How does an antibody get a grip on β-strands where exposed backbone and charged side chains sit right beside small greasy patches? Burying polar groups costs energy unless they find new partners, so shape and hydrogen bonding have to be solved together. That was the problem posed by this site on a gamma-butyrobetaine hydroxylase-like N-terminal domain-containing protein from Alphaproteobacteria.

Target sequence: MSSNRNKKKYPLEISYSKKNKTLTVFFSNDENYKLSAEYLRISSPSAEVQTHNPQTRLFVPGKRYVDISNIEKVGNYAIRIVFNDGHDTGIYTWEYLYELGSDFEKNWNTYTKGLEKRNLSRELG

Starting antibody Fv: VH: QVQLVQSGAEVKKPGASVKVSCKASGYSLKNANDHWVRQAPGQGLEWMGTIYLYTGITNYAQKFQGRVSMTRDTSTSTVYMELSSLRYEDTAVYYCARQVYGQGDDFKWSSELIRWYWGQGTLVTVSS VL: QSVLTQPASVSGSPGQSITISCTGTSSNIGRYGAVSWYQQHPGKAPKLMIYEDSNRASGVSSRFSGSKSGNTASLTISGLQAEDEADYYCFSDAGIETYVFGGGTKLTVL

Here is the predicted structure of the unmutated complex.
């Protein structure tokens, strides 16, 4: 019996709109996710944001107007996103981009509530 | 339309270093990375490493860790590969190759948009 | 010793079709649509023929086609011509940001 594991979802197309500040990822299973630069920035998988313990993750404030300066193709499995605030340490795998798309409402709610509890804001200063 | 022109052939002694340049016409830092690949006489192609042109971040094959350095000079549109502690088996033709994986300020990627460009190769001979 | 396995040689007659295989694993060939094929004549730089599994590079004859199934990528050359006699290399991501060429296949046109 073949247990050929989960089929991986992978992007057929990735595009970023600087006008809308949204990354659109069109996946092989016909799902299409629009991910804002802000959402991508606060969800960065870098150690500075995601820490080793999810309970100690940083709720990064003040990113409402962040933009993406460049995207670098990392092998055949991920992208690196370079933000205009200088953050460039996040490697977003295809699996993580899919997770961000499919779990947006949960993740966004967790983020905004995390800011609120800490008396922080999405706005600059 | 990218054209890559590499520096000329070099002869080096064992233990020396060599620095090969790769200058692009039609150069853009965005949406590109460079690979360095070598081929010893009578042998196959060997990947050495990658430099991402916008960030300058590098990734080297394990075999070359500690001996290879890849850099870029944005003011001259030039990428460099330096290999130190040369040995006779480092005699090879060294190629730069550029992957362009997006376009414009509104980044767009799909498999059909990816383009590859190769330099003409640089012969490095390690000889006493 | 390459993690990507190609036959050492293949041969065909003018007008025939031949296929060159490149076999790896689910973590390199079976990943995300990224196998490339290069043609290299003696004394010349490699020339990109196929990228992203099946896309022909600019100026490459439609006689060249690429495909991938499971952990095996294939280059097919139809209507074989004497000028097709060359070495052929597959190239793919062999792991996290590590790229690798196959060992190469010498095509002889008889």
């Amino acid at each position: 019996m073949s247990s050929n594991r989960n089929k991986k979802k992978y992007p057929l197309e990735i595009s970023y709109s600087k006008k809308n500040k949204t990354l659109t990822v069109f996946f092989s299973n016909d799902e299409n996710y629009k991910l804002s630069a802000e959402y991508l920035r606060i969800s960065s998988p870098s150690a500075e944001v995601q820490t080793h313990n999810p309970q100690t993750r940083l709720f990064v404030p003040g990113k409402r107007y962040v933009d993406i300066s460049n995207i670098e193709k990392v092998g055949n499995y991920a992208i690196r996103i370079v933000f205009n605030d200088g953050h460039d340490t996040g490697i977003y795998t295809w699996e993580y981009l899919y997770e961000l798309g499919s779990d947006f409402e949960k993740n966004w709610n967790t983020y905004t509530k995390g800011l609120e509890k800490r008396n922080l804001s999405r706005e600059l200063g | 339309q990218v054209q890559l022109v590499q520096s000329g052939a070099e002869v080096k002694k064992p233990g020396a270093s060599v620095k090969v340049s790769c200058k692009a016409s039609g150069y853009s830092l965005k949406n590109a990375n460079d690979h360095w690949v070598r081929q010893a006489p009578g042998q196959g192609l060997e990947w050495m490493g990658t430099i991402y042109l916008y960030t300058g971040i590098t990734n080297y094959a394990q075999k070359f860790q500690g001996r290879v350095s890849m850099t870029r000079d944005t003011s001259t549109s030039t990428v460099y590969m330096e290999l130190s502690s040369l040995r006779y088996e480092d005699t090879a033709v060294y190629y730069c190759a550029r992957q362009v994986y997006g376009q414009g300020d509104d980044f767009k990627w799909s498999s059909e948009l990816i383009r590859w460009y190769w330099g003409q190769g640089t012969l490095v001979t390690v000889s006493s | 010793q390459s993690v990507l396995t190609q036959p050492a040689s293949v041969s065909g007659s003018p007008g025939q079709s031949i296929t060159i295989s490149c076999t790896g694993t689910s973590s390199n060939i079976g990943r995300y649509g990224a196998v490339s094929w290069y043609q290299q004549h003696p004394g010349k730089a490699p020339k990109l023929m196929i990228y992203e599994d099946s896309n022909r590079a600019s100026g490459v004859s439609s006689r060249f086609s690429g495909s991938k199934s499971g952990n095996t990528a294939s280059l097919t050359i139809s209507g074989l011509q004497a000028e097709d006699e060359a070495d052929y290399y597959c190239f793919s991501d062999a792991g996290i940001e590590t790229y690798v060429f196959g060992g190469g296949t010498k095509l002889t046109v008889l």

All the complexes were modelled, so both structures and binding outcomes are predictions, not measurements. Binder residues carry HC or LC for heavy or light chain, and unprefixed residues belong to the target. Numbering runs sequentially along each chain, with no antibody scheme. Each round started from the best design so far, called the reference.

## Round 1: HC I57R

HC I57R replaced a CDR-H2 isoleucine that rested against Arg80. Predicted binding with this mutation improved, and it became part of the reference. The arginine still lay against Arg80, despite their like charges, and also reached Asp88 with a salt bridge and a hydrogen bond to its backbone. The extra reach probably outweighed any repulsion and some lost packing elsewhere.

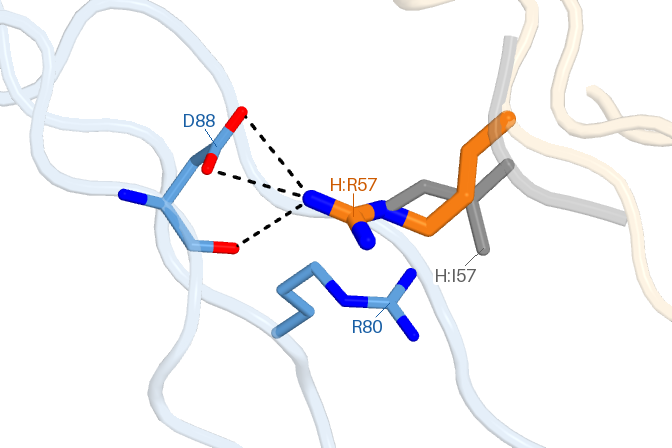
HC I57R beside Arg80 and Asp88, with the old side chain gray, the new one orange and target residues blue. In every panel, a dashed line is a polar contact in that particular model; only those that persist from model to model count as bonds in the text.

## Round 2: HC Y52N

HC Y52N removed a CDR-H2 ring that leaned on Glu72. With this mutation applied, computed binding went down, and the reference was kept. The asparagine still touched Glu72, as HC Arg57 now did too, so the contacts alone did not explain the drop. A small amide may simply cover the strand less well than a ring.

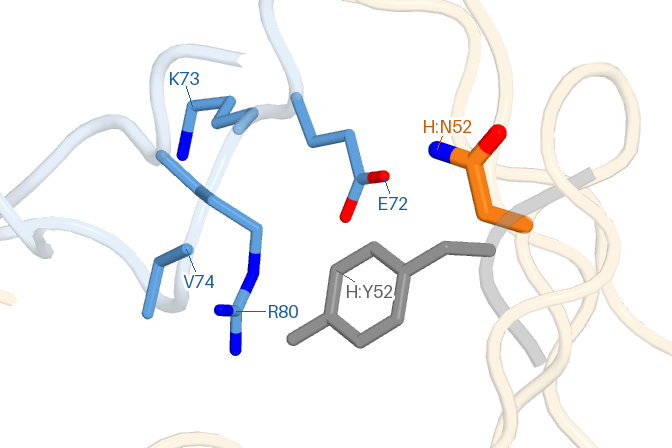
HC Y52N with Glu72, Lys73, Val74 and Arg80.

## Round 3: HC Y101K

In CDR-H3, HC Y101K changed a tyrosine lying across Glu72 and Lys73. Under this mutation, predicted binding was far worse, and it was dropped. The model gave no reliable placement from which to read new contacts. Plausibly, losing a flat surface while bringing positive charge near Lys73 cost more than Glu72 could repay.

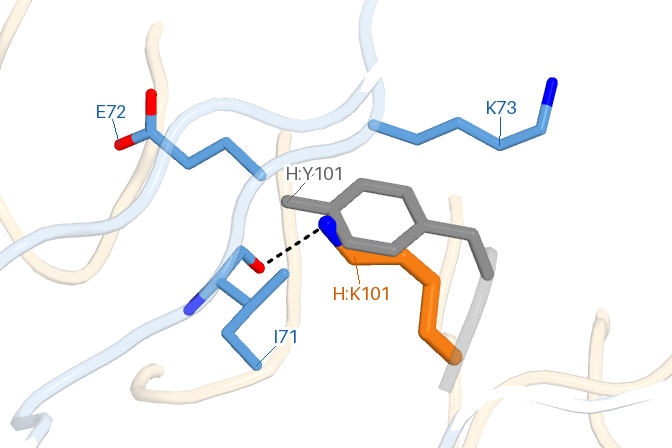
HC Y101K with Ile71, Glu72 and Lys73.

## Round 4: HC Y54N and LC Y32M

HC Y54N replaced a tyrosine touching Asn70, and LC Y32M one touching Tyr77. The binder carrying both roughly matched the reference in predicted binding, and neither was kept. HC Asn54 hydrogen bonded with Asn70 and the Ile71 backbone, while LC Met32 settled against Tyr10. New contacts, including a backbone pairing of HC Ser111 with Leu12, may have offset the lost rings.

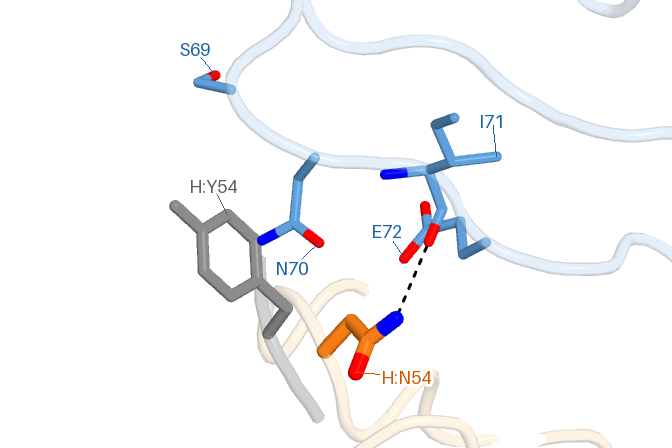
HC Y54N with Ser69, Asn70, Ile71 and Glu72.

## Round 5: HC T55I and HC S111R

HC T55I removed a threonine that touched and hydrogen bonded to Glu72, while HC S111R enlarged a serine that grazed Leu12. Modelled binding with the pair held about level, leaving the reference unchanged. The isoleucine only brushed Glu72, Val82 and Asp88, and the arginine reached Tyr10. A loss and a gain could have cancelled, or both could have been minor.

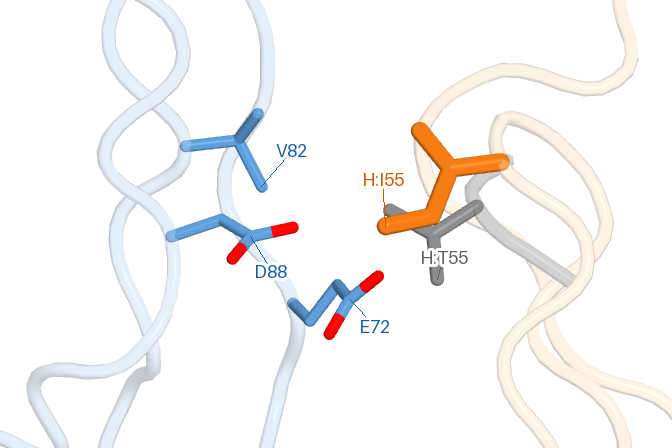
HC T55I with Glu72, Val82 and Asp88.

## Round 6: LC R31K

LC R31K exchanged positive side chains at a CDR-L1 position in marginal contact with Lys8. When it was applied, predicted binding stayed essentially flat, so the arginine remained. The lysine found no lasting partner, suggesting that this position contributed little in that reference.

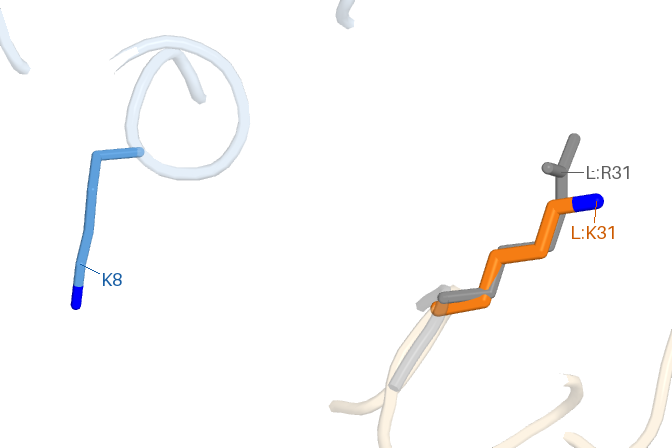
LC R31K near the target's Lys8.

## Round 7: HC F107L and HC S111L

HC F107L altered a residue that sat against Ile14 and Ile71 and paired its backbone with Tyr16. HC S111L replaced the serine skimming Leu12. Under these mutations, computed binding was largely unaffected, and neither went forward.

HC Leu107 kept the backbone pairing and leaned on Tyr16 and Asn70, while HC Leu111 paired its backbone with Leu12. This stretch of CDR-H3 may tolerate substitutions because much of its grip comes from the main chain.

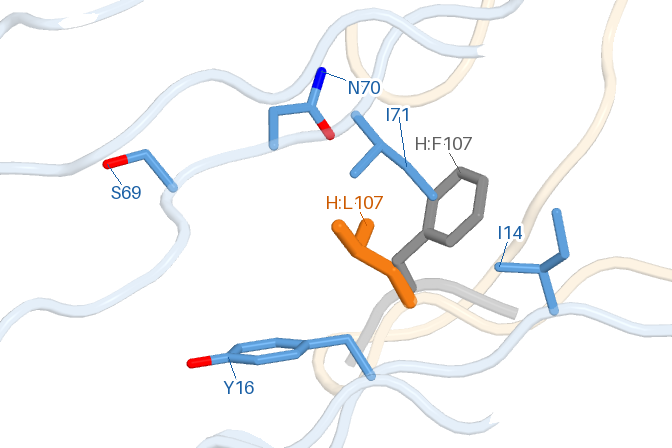
HC F107L with Ile14, Tyr16, Asn70 and Ile71.

## Round 8: HC Y54F and LC D93N

HC Y54F took the hydroxyl off the ring touching Asn70. LC D93N neutralized an aspartate that lay along Gly75, Asn76 and Tyr77 and hydrogen bonded to Asn76. This variant was predicted to bind about as well as the reference, which stayed in place.

HC Phe54 still met Asn70, but LC Asn93 made only glancing contact with the target's turn. A new hydrogen bond from the LC Ile96 backbone to Tyr77 may have compensated.

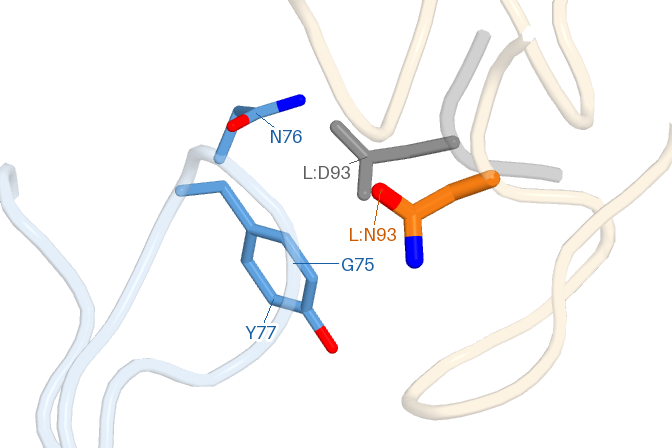
LC D93N with Gly75, Asn76 and Tyr77.

## Round 9: HC Y101W and LC G33P

HC Y101W enlarged the ring over Glu72 and Lys73, and LC G33P replaced a glycine with no consistent target contact. Predicted binding with the pair improved, and both were carried forward.

The tryptophan covered the same residues, and the proline met Tyr10. HC Tyr52 gained Val74 and HC Tyr54 gained Glu72, although LC Glu97 let go of Val74 and Arg80. A broader ring and a stiffer CDR-L1 were both plausible causes, but neither mutation was tested alone.

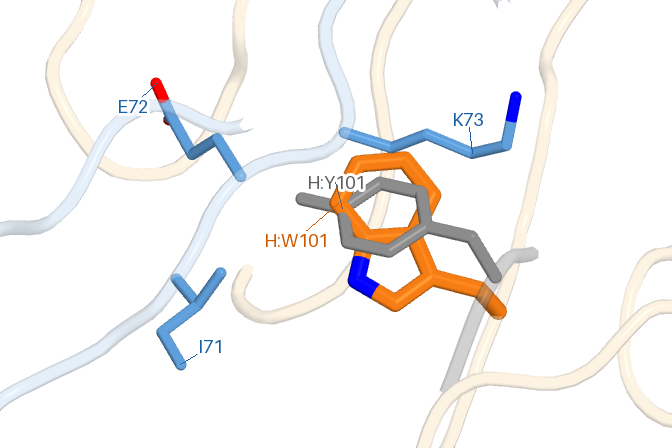
HC Y101W with Ile71, Glu72 and Lys73.

## Round 10: HC N33H

HC N33H changed a CDR-H1 asparagine whose side chain hydrogen bonded to the Lys73 backbone. Once it was applied, modelled binding went down, and the asparagine was retained. Histidine lost that bond and hardly contacted Lys73. Hydrogen bonds are directional, and the bulkier ring probably could not reproduce the amide's geometry.

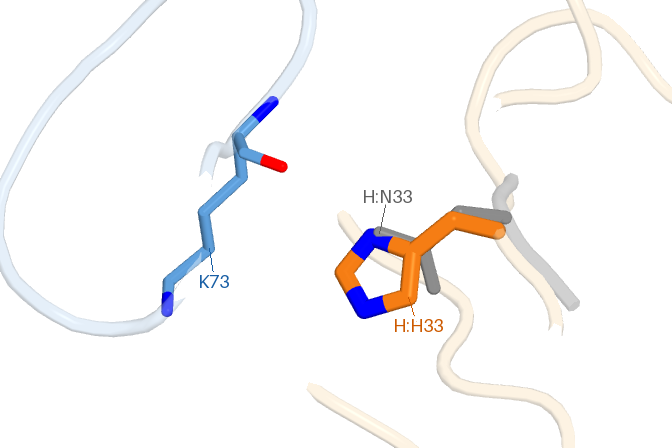
HC N33H beside the target's Lys73.

## Round 11: HC N31F and LC G95L

HC N31F and LC G95L added bulk at positions that lightly brushed Asn70 and Tyr77, respectively. Under the pair, predicted binding was about the same, and the reference stood. HC Phe31 rested on Asn70, whereas LC Leu95 found no stable contact. Nearby interactions seemed to be traded: HC Tyr52 took over hydrogen bonding to the Lys73 backbone from HC Asn33 but lost Val74.

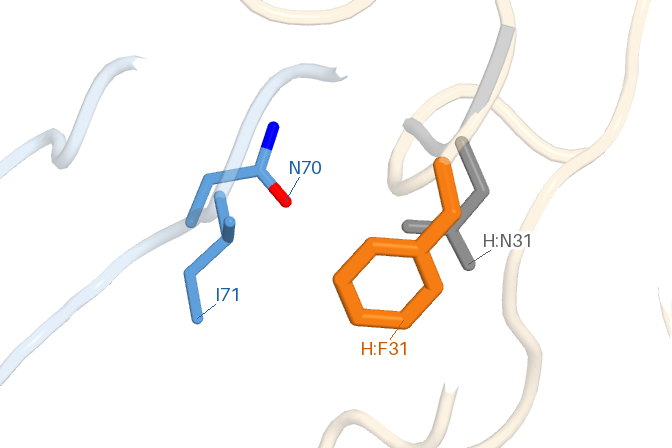
HC N31F with Asn70 and Ile71.

## Round 12: HC Y54N

HC Y54N returned alone, now replacing a tyrosine that covered Asn70, Glu72 and Val82 and bonded to Glu72 through its backbone. The binder carrying it fell short of the reference in computed binding and was set aside.

The asparagine hydrogen bonded to Asn70 and the Ile71 backbone, but the Val82 contact and the bond to Glu72 disappeared, as did some contacts elsewhere. The ring had more partners than in round 4, which may explain why removing it now cost something, though that round also included LC Y32M.

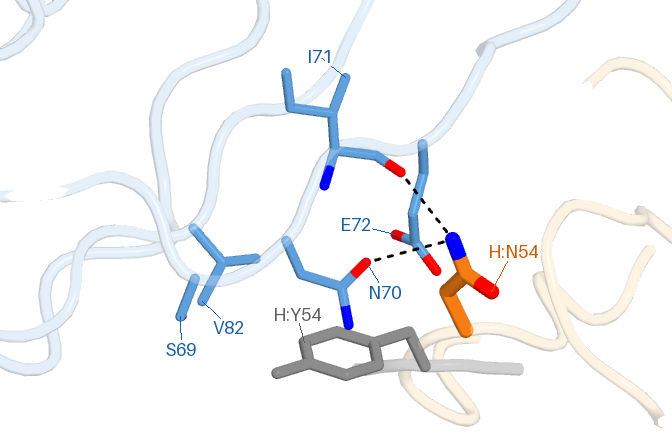
HC Y54N with Asn70, Ile71, Glu72 and Val82.

## Round 13: HC Y52H and LC Y99V

HC Y52H changed the tyrosine on Glu72 and Val74. LC Y99V shortened one that lay against Gly75 and Tyr77 and hydrogen bonded to the Gly75 backbone. Predicted binding with both worsened sharply, and they were discarded.

HC His52 kept only Glu72, LC Val99 had no persistent contact, and HC Tyr54 lost Glu72 and Val82. The smaller side chains likely loosened both chains' hold, though the blame could not be divided.

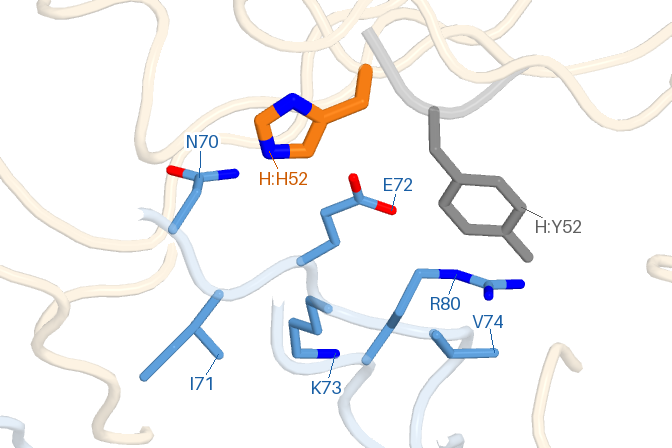
HC Y52H with the strand from Asn70 to Val74, and Arg80.

## Round 14: LC A34Y and LC D93R

LC A34Y enlarged an alanine touching Asn76. LC D93R reversed the charge of the aspartate that sat against Gly75 and hydrogen bonded to Asn76. With these applied, computed binding fell steeply, and the reference was kept.

LC Tyr34 reached Lys8, Tyr77 and Glu95, and LC Arg93 bonded to Tyr77, but both left Asn76. HC Trp109 also lost Glu13, and LC Arg31 its salt bridge to Glu95. Extra bulk around the turn probably forced a poorer fit overall.

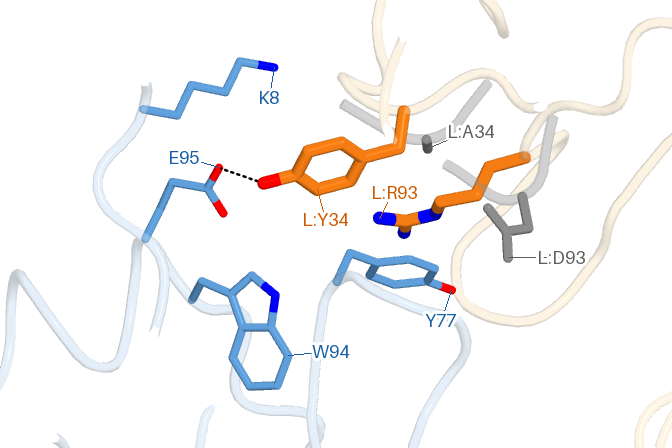
LC A34Y and LC D93R with Lys8, Tyr77, Trp94 and Glu95, the old binder overlaid on the new pose.

## Round 15: HC Y54F

HC Y54F, this time alone, removed the hydroxyl from the ring on Asn70, Glu72 and Val82. Under this mutation, predicted binding was essentially unaffected, and tyrosine stayed. Phenylalanine preserved all those contacts and the backbone bond to Glu72. Taken with round 12, this suggested that the ring mattered and the hydroxyl was dispensable.

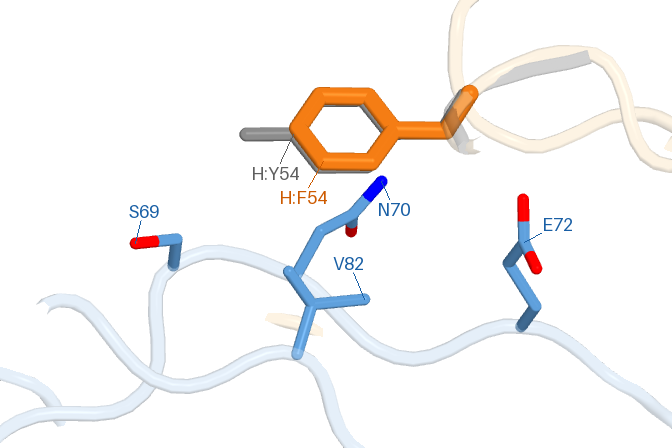
HC Y54F with Ser69, Asn70, Glu72 and Val82.

## Round 16: HC R57F

HC R57F replaced the arginine that lay against Arg80 and formed a salt bridge with Asp88. The resulting binder was about level with the reference in modelled binding and was not adopted.

Phenylalanine touched both residues, giving up the salt bridge but also the repulsion from Arg80. The gain in round 1 may therefore have come from spanning Arg80 and Asp88, which isoleucine had not done, more than from charge itself.

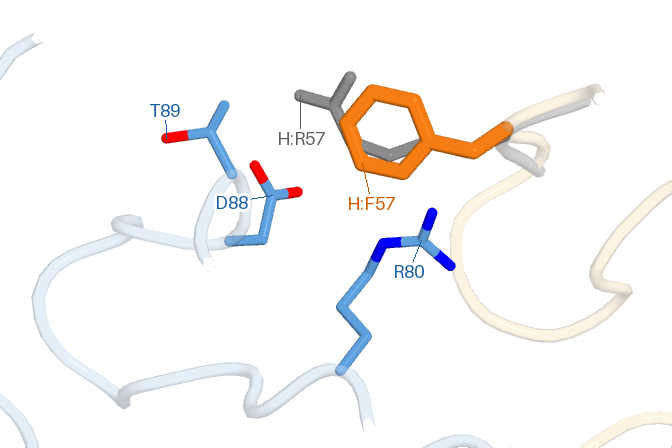
HC R57F with Arg80, Asp88 and Thr89.

## Round 17: LC R31D and LC P33Y

LC R31D reversed the charge paired with Glu95, and LC P33Y replaced the proline on Tyr10. Predicted binding with the pair worsened greatly, so neither was kept.

LC Asp31 lost the salt bridge and bonded to Lys8 through its backbone, while LC Tyr33 moved onto Tyr77. Across the interface, HC Asn33, HC Tyr52 and HC Tyr54 each gave up a contact. Repulsion from Glu95, a reshaped loop, or both may have shifted the binder.

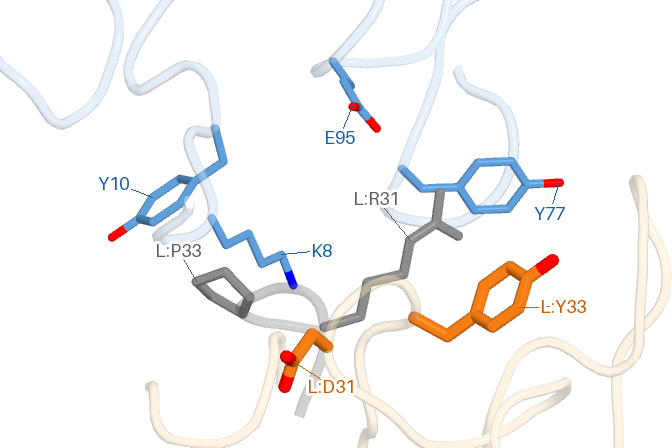
LC R31D and LC P33Y with Lys8, Tyr10, Tyr77 and Glu95.

## What the target wants

The best design was the one from round 9, carrying HC I57R, HC Y101W and LC G33P. It was predicted to bind far better than the start, with a confidently modelled interface.

Final sequence: VH: QVQLVQSGAEVKKPGASVKVSCKASGYSLKNANDHWVRQAPGQGLEWMGTIYLYTGRTNYAQKFQGRVSMTRDTSTSTVYMELSSLRYEDTAVYYCARQVWGQGDDFKWSSELIRWYWGQGTLVTVSS VL: QSVLTQPASVSGSPGQSITISCTGTSSNIGRYPAVSWYQQHPGKAPKLMIYEDSNRASGVSSRFSGSKSGNTASLTISGLQAEDEADYYCFSDAGIETYVFGGGTKLTVL

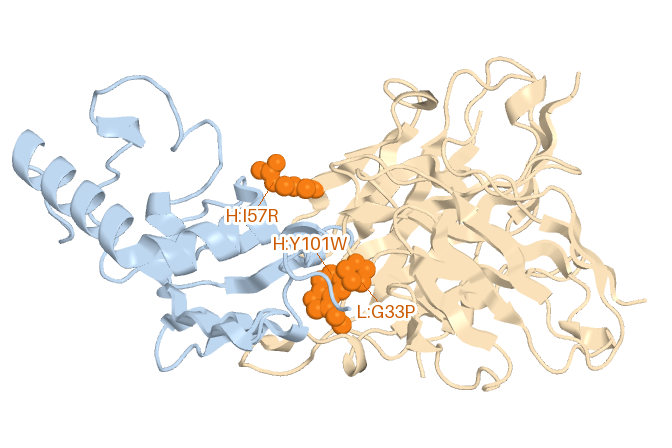
The final complex, with the target pale blue, the binder pale orange and side chains changed from the start as orange spheres.

The predictions favored aromatic cover along the strand from Asn70 to Val74: tyrosine at HC 52, tyrosine or phenylalanine at HC 54, and a large ring at HC 101, with HC Asn33 bonding to the Lys73 backbone. At HC 57 they favored a side chain able to span Arg80 and Asp88, whether arginine or phenylalanine. CDR-H3 also paired its backbone with Ile14 and Tyr16, and HC Trp109 made broad contact there, though it was never mutated.

On the light chain, the favored arrangement had LC Pro33 on Tyr10, LC Arg31 near Glu95, compact residues at LC 34 and LC 93 around Asn76, and LC Tyr99 against Gly75. Most of that evidence came from paired mutations, so the individual assignments are less certain.

The predictions argued against trading the central rings for smaller polar or charged side chains, and against histidine at HC 33. They also disfavored crowding the Asn76 turn, or combining an acid at LC 31 with a bulky LC 33. Extra bulk at peripheral positions such as HC 31, HC 111 and LC 95 brought no predicted gain in the combinations tried.